# Shaping a nanobody against a helix-turn-helix protein

The surface this nanobody covers is formed by three helical stretches and their adjoining loops, where nonpolar side chains lie beside polar groups and exposed backbone. It belongs to a helix-turn-helix protein from Burkholderiales, and the sequence shown may be just one domain of that protein. All structures and binding effects described here are computed predictions, not experimental measurements.

Target sequence: MDNKNTATQQASARQLIADIKAATGLSEAQIAKRLGISQPTVNRIVNGQGDCKTSTWMAITVLHQQVCLRPAPGNH

Starting nanobody: QVQLQESGGGLVQAGGSLRLSCAASGRTDSISAIGWFRQAPGKEREFVATVNSRTGYLVYADFVKGRFTLSRDNAKNMVYLQMNSLKPEDTAVYYCGAIDIRGGSIVGDYIDYWGQGTQVTVSS

A model of the two together, with the target as the first chain:
Amino acid sequence: MDNKNTATQQASARQLIADIKAATGLSEAQIAKRLGISQPTVNRIVNGQGDCKTSTWMAITVLHQQVCLRPAPGNH
Amino acid sequence: QVQLQESGGGLVQAGGSLRLSCAASGRTDSISAIGWFRQAPGKEREFVATVNSRTGYLVYADFVKGRFTLSRDNAKNMVYLQMNSLKPEDTAVYYCGAIDIRGGSIVGDYIDYWGQGTQVTVSS
Repeated sequence: MDNKNTATQQASARQLIADIKAATGLSEAQIAKRLGISQPTVNRIVNGQGDCKTSTWMAITVLHQQVCLRPAPGNH
Repeated sequence: QVQLQESGGGLVQAGGSLRLSCAASGRTDSISAIGWFRQAPGKEREFVATVNSRTGYLVYADFVKGRFTLSRDNAKNMVYLQMNSLKPEDTAVYYCGAIDIRGGSIVGDYIDYWGQGTQVTVSS
């Protein structure tokens, strides 16, 4: 959304992907396919490298809610 | 290529218990996760509980933790949902759903196989 929330979205996206992997057993490539983004993009998010667009963060949030609904730390 | 068949639903009084079963058959070797979802009248289908088929890691939705227990019998390709302390709010059709590592062609629906559902009705 705005610049002050970018680091928070990155940290949340990383944790959400970790939760998805643990709950579903899907690889990063399989998660990327379901999100409609590239596997390198997922890998960068997992490793804390590069930006996470708001649209990507929202898609990860939707997937997480559908397969492992659990409160993220400090949120939400 | 995978078939899911639920059973064990029915009518129960508040405070009671039910055990749901899901039998998986077909090409089950590609299933990476399997679990339970529910849909109450007028609501969207919602996650209840899943198990990672490789690690056995369990995830429960907040609203059911402590009351429901997911377990499995890998030899029989069975997944169970033990539901205790049932409330009228738990009234819903309960679905078994599974995730296939070979799936993922459609954005917005991440469960690759669904059973037909089993009705759970909790009366007050």

Numbering runs sequentially along each chain and follows no antibody scheme. Residues belong to the nanobody unless marked as the target's. Each design is compared with the parent sequence, the best one so far.

## The middle of the CDR3 contact

The first design carries Y110K. Tyr110, in the binding loop CDR3, lies against target Arg34, Val62, Leu63 and Gln66 and makes a backbone hydrogen bond with that arginine. The design comes out far behind in the prediction. No reliable bound arrangement emerges, plausibly because a charged lysine is costly to bury among nonpolar groups and next to an arginine.

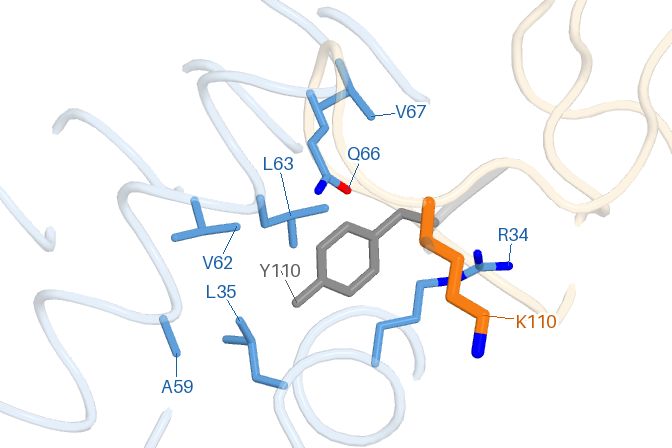
Y110K overlaid on the parent's pose near target Arg34, Leu63 and Gln66, with the old side chain gray, the new one orange and target residues blue. Each close-up shows one of several predicted models, with close polar atoms joined by dashes; the text counts only contacts that most of the models share.

Y110M replaces the same tyrosine with methionine. This design comes out far ahead in the prediction and becomes the parent sequence. Met110 touches target Ile20, Leu63, Gln66 and Val67, with backbone hydrogen bonds to target Arg34 and Gln66. A flexible, uncharged chain probably fits this nonpolar patch better than either a rigid ring or a charged chain.

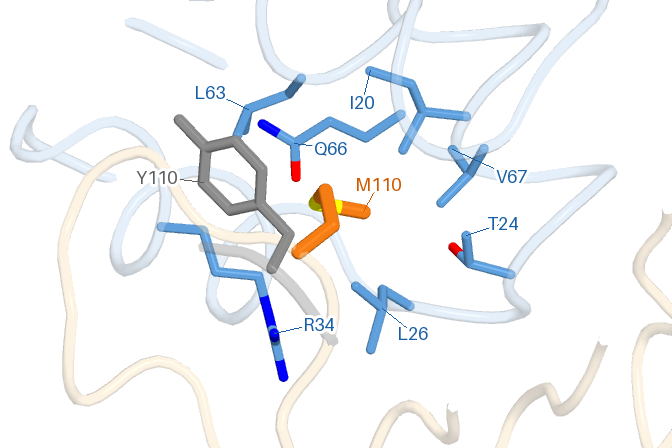
Y110M among target Ile20, Thr24, Leu26, Arg34, Leu63, Gln66 and Val67.

## Around target Thr24 and Val67

In S32G/D109N/I111W, the original Ser32 hydrogen-bonds to the backbone of target Thr24, while Asp109 and Ile111 only graze the area around target Gln66. The prediction puts the design level with the parent sequence, which stays. Trp111 rests against target Gln66 and Val67, and both it and Asn109 add hydrogen bonds, but the serine's bond is lost. Gains and losses may cancel.

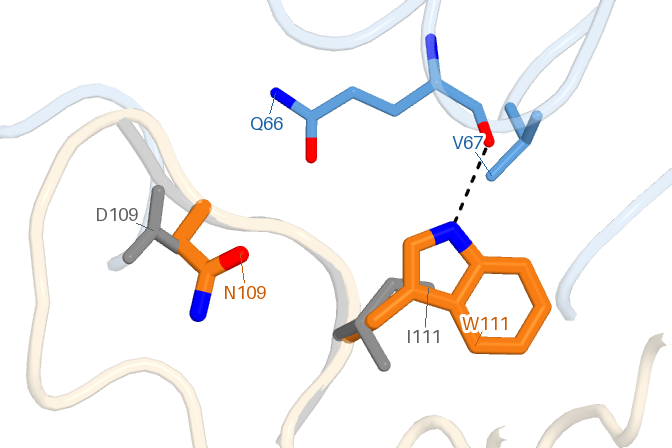
I111W and D109N with target Gln66 and Val67.

Next is T50I/I101L/D109N. Thr50 lightly touches target Ala23 and Val67, Ile101 meets target Gln30 through packing and a backbone hydrogen bond, and Asp109 skims target Arg34, Leu63 and Gln66. The design comes out ahead in the prediction, and all three substitutions are carried forward. Ile50 now sits against target Val67, Leu101 keeps only the backbone bond, and Asn109 remains peripheral. Better nonpolar packing at position 50 is a reasonable explanation, although no design isolates it.

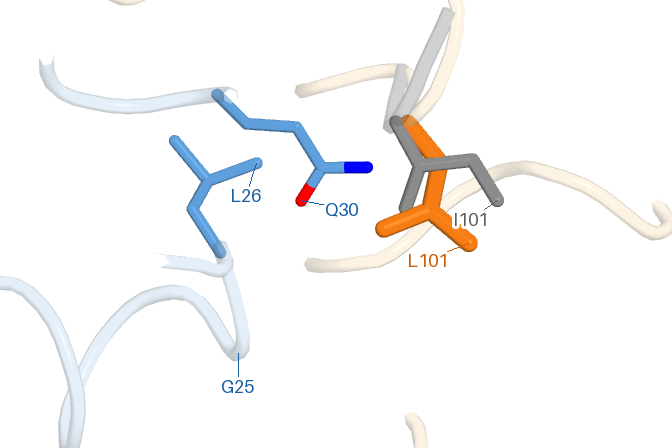
I101L beside target Gly25, Leu26 and Gln30.

S32G/I106T/I111W changes the serine bonded to target Thr24, the loosely engaged Ile111, and Ile106, which has no lasting contact. Predicted binding is about the same, so the parent sequence stands. Trp111 again reaches target Val67 and bonds to the backbone of target Gln66, while Gly32 gives up the hydrogen bond.

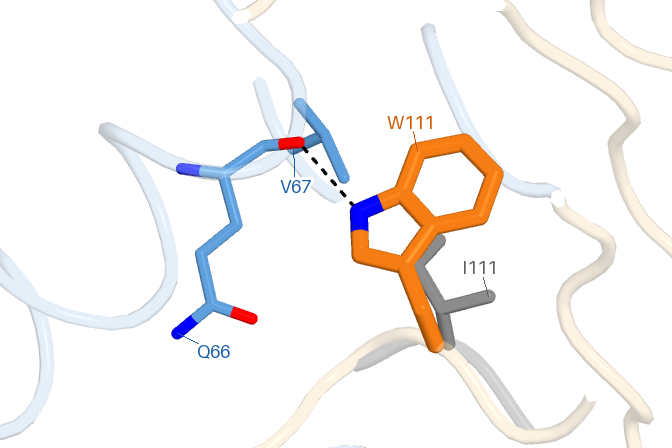
I111W next to target Gln66 and Val67.

I34M/R102D/I111W combines that tryptophan with changes at Ile34, which makes no stable contact, and Arg102, which brushes target Lys33. This design also finishes level and is set aside. Trp111 repeats its contacts, and Met34 and Asp102 add none.

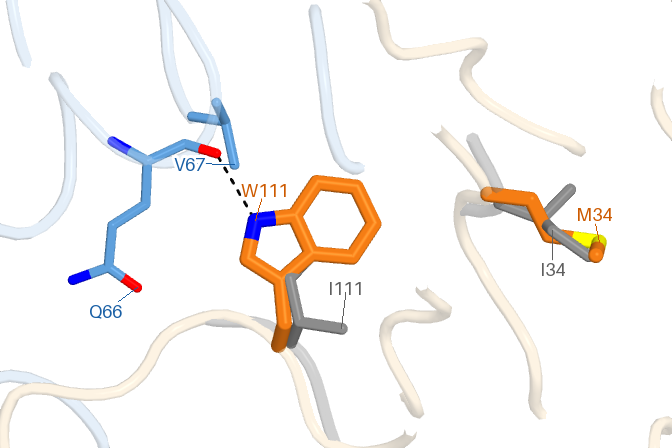
I111W and I34M with target Gln66 and Val67.

## CDR2 and the target's Ala22 to Leu26 stretch

L58T alters a CDR2 leucine with no persistent target contact. The prediction is essentially unchanged, and leucine stays. Threonine also makes no lasting contact, which probably explains the tolerance.

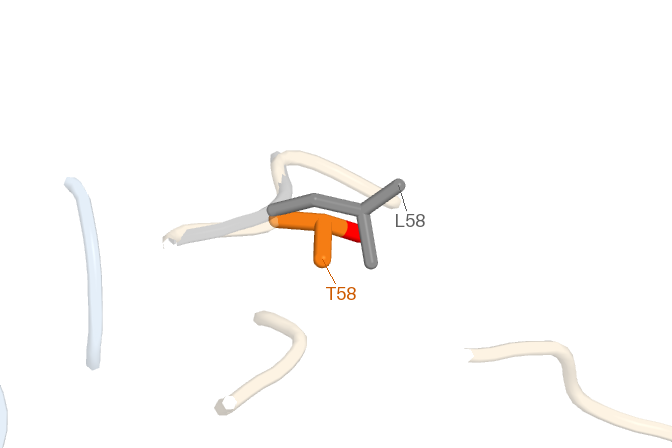
L58T, with no target residue near enough to draw.

N52Y/Y57V/I99W replaces Asn52, which bonds to the backbone of target Ala22, Tyr57, which leans on that alanine, and Ile99, which covers target Thr24 and Leu26. The design falls far behind in the prediction and cannot be placed on the target with confidence. Large rings at 52 and 99 may crowd a close fit, and valine may be too short at 57, but these effects cannot be separated.

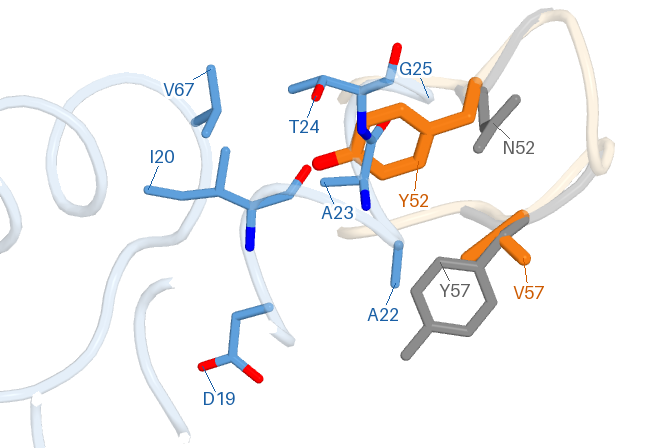
N52Y and Y57V overlaid on the parent's pose near target Ala22, Ala23 and Thr24.

## The flanks of CDR3 and neighboring loops

G104T adds a side chain where glycine skims target Lys33 and Arg34. It comes out behind in the prediction. Thr104 has no stable contact, and neighboring Gly103 loses its backbone hydrogen bond to target Lys33. Glycine allows backbone angles that threonine resists, so the loop may need it to hold this shape.

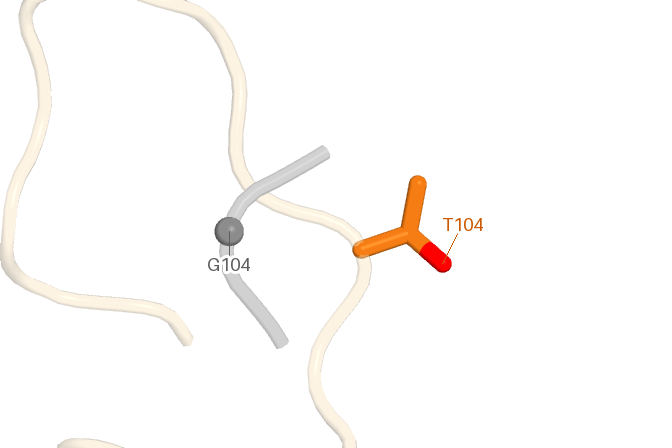
G104T, with the parent nanobody overlaid on the new pose and no target residue near enough to draw.

I111W now appears alone, replacing the isoleucine that grazes target Gln66 and Val67. The result is a predicted tie, and Ile111 stays. Tryptophan bonds to the backbone of target Gln66 and contacts target Val67, and Phe37, Ile50 and Val59 gain contacts too. The contacts do not explain the tie, a reminder that a fuller interface need not mean better predicted binding.

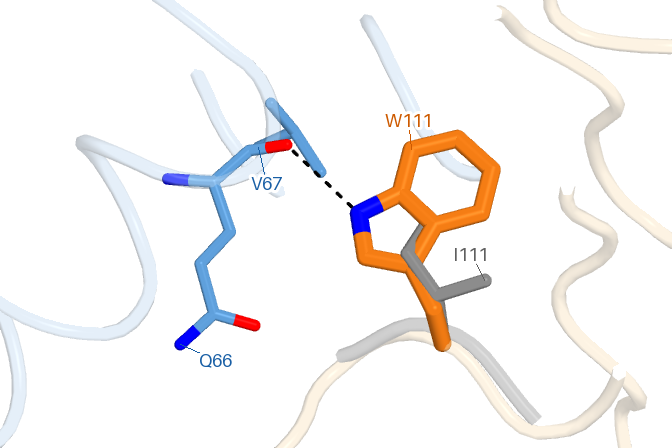
I111W alongside target Gln66 and Val67.

N52R/N109T/I111Q changes the asparagine bonded to target Ala22 and two residues lightly touching target Gln66. The prediction places it far behind, with no dependable bound structure. Losing the short, polar Asn52 is a plausible cause, since N52Y/Y57V/I99W loses it too, but neither design tests that alone.

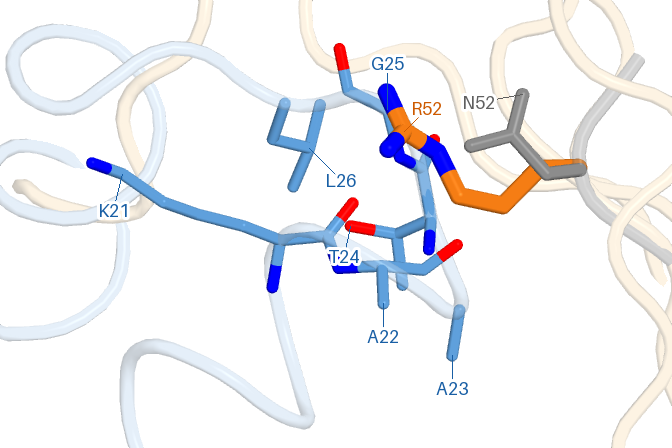
N52R overlaid on the parent's pose beside target Lys21 through Leu26.

D29S removes a CDR1 charge that has no regular partner on the target. The design comes out even and is not kept. Ser29 is equally unengaged, suggesting that this position contributes little.

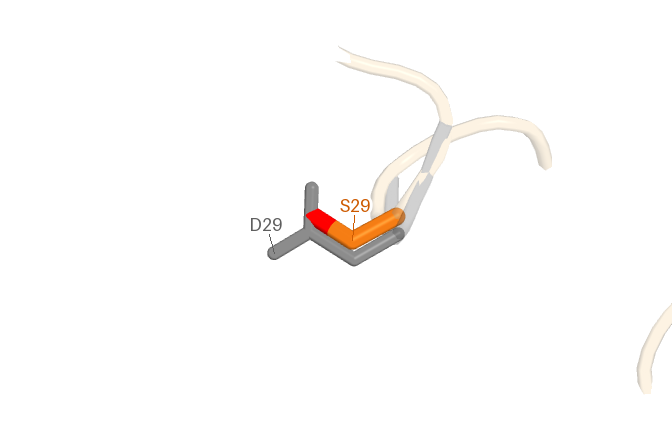
D29S, with no target residue within drawing range.

In S32T/V107I/N109M, the old Ser32 bonds to target Thr24, Val107 rests on target Gly36, and Asn109 brushes target Arg34, Leu63 and Gln66. This design comes out behind in the prediction. Each new residue keeps its predecessor's contacts, but Phe47 loses target Leu69 and Met110 loses target Thr24. Both losses also occur in a design that ties, so the contacts offer no clear cause.

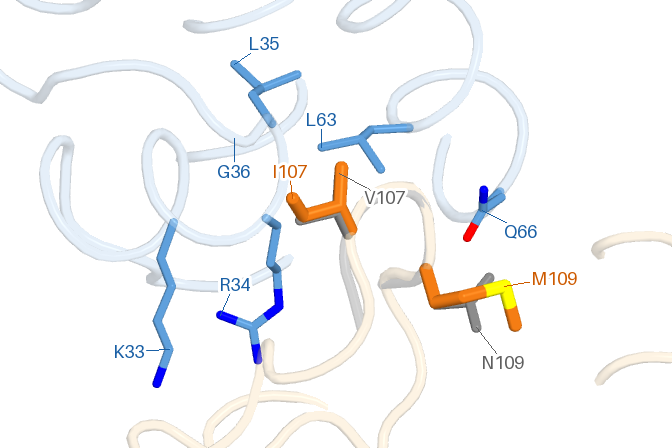
V107I and N109M near target Arg34, Gly36, Leu63 and Gln66.

## The nonpolar patch and its rim

V51Y/I99V/I111L shortens Ile99, which covers target Thr24 and Leu26, and changes Val51 and Ile111, which just reach target Ala23 and Val67, respectively. The design lands far behind in the prediction, and its position on the target is uncertain. Valine may leave a gap, or Tyr51 may distort CDR2; no single substitution can be blamed.

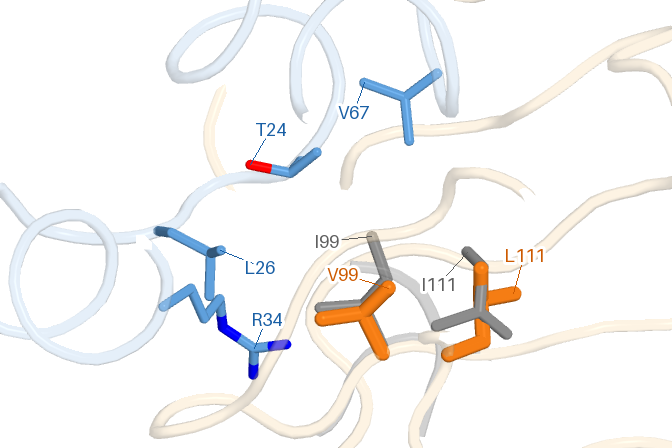
I99V and I111L overlaid on the parent's pose with target Thr24, Leu26, Arg34 and Val67.

I106T changes only the CDR3 isoleucine that lacks a lasting contact. It draws level with the parent sequence, which is retained. Thr106 finds no partner either, so its polarity probably matters little.

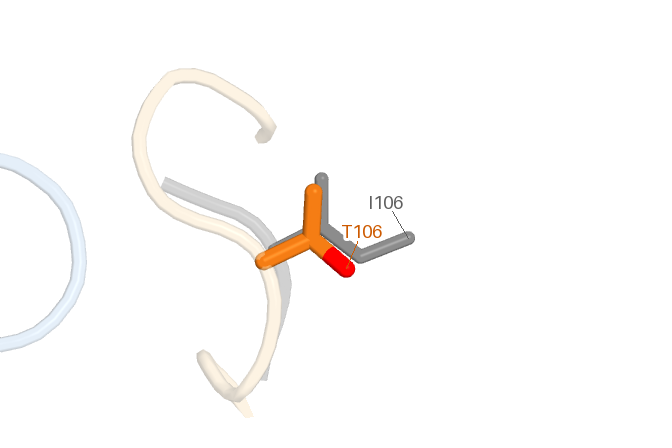
I106T, with no target residue close enough to show.

I50F/R54L/G104S replaces Ile50, which sits against target Val67, the unengaged Arg54, and Gly104, which skims target Lys33 and Arg34. In the prediction it comes out far behind. Phe50 still meets target Val67 and Leu54 grazes target Gly25, but Gly103 loses its bond to target Lys33, as it does with G104T. That echo suggests a role for the glycine, though phenylalanine's bulk or the change at 54 may add to the cost.

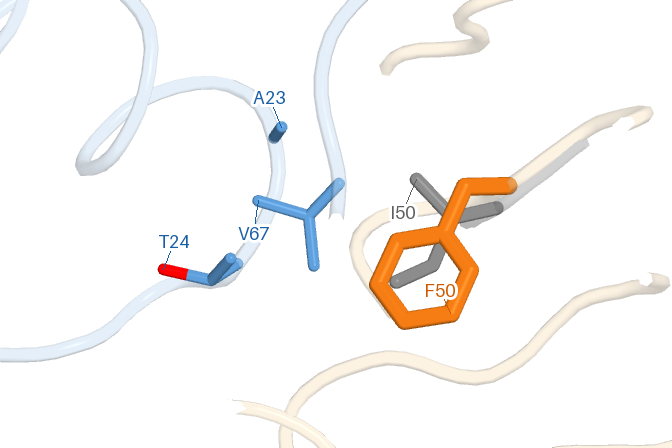
I50F beside target Ala23, Thr24 and Val67.

R102D reverses the charge of the arginine that brushes target Lys33. The prediction shows no real change, and Arg102 stays. Aspartate could in principle pair with the lysine, but the contact remains marginal, probably too loose for charge to count.

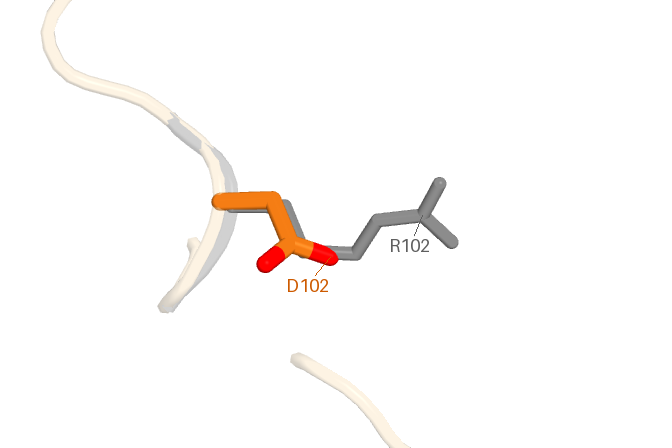
R102D, with no target residue near enough to appear.

## The interface as a whole

The best design carries T50I/I101L/D109N/Y110M. It comes out far ahead of the starting nanobody in the prediction, and its interface is modelled with moderate confidence.

Final sequence: QVQLQESGGGLVQAGGSLRLSCAASGRTDSISAIGWFRQAPGKEREFVAIVNSRTGYLVYADFVKGRFTLSRDNAKNMVYLQMNSLKPEDTAVYYCGAIDLRGGSIVGNMIDYWGQGTQVTVSS

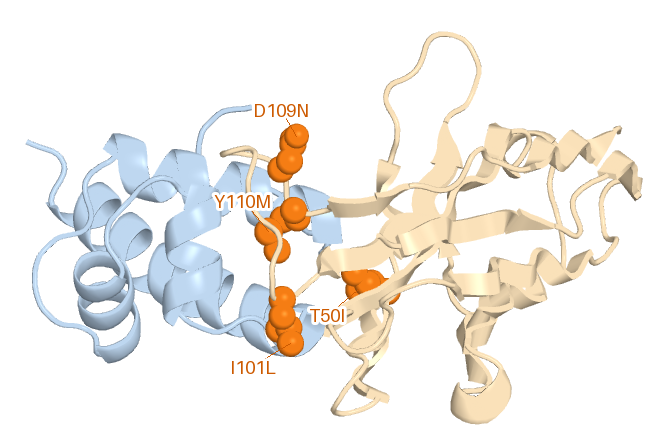
The whole final complex, with the target pale blue, the nanobody pale orange and side chains that differ from the start as orange spheres.

The predictions most clearly favor a flexible, nonpolar side chain at position 110, where methionine reaches target Thr24, Leu26, Leu63, Gln66 and Val67. They also appear to favor medium-sized aliphatic residues at 50 and 99 and a small hydrogen-bonding asparagine at 52, although that evidence comes from combined substitutions. Phe47, Ala61 and Phe63 extend the nonpolar cover to target Leu69.

Polar contacts complete the modelled interface. The CDR3 backbone bonds to target Gln30, Lys33, Arg34 and Gln66, and Asp112 forms a salt bridge with target Arg34. Glycine is favored at 104, apparently to preserve part of this backbone fit.

The predictions argue against lysine at 110 and added side chains at 104, and they suggest caution in resizing residues 52 and 99. They show little to gain from the substitutions tried at 29, 58, 102 and 106, or from tryptophan at 111.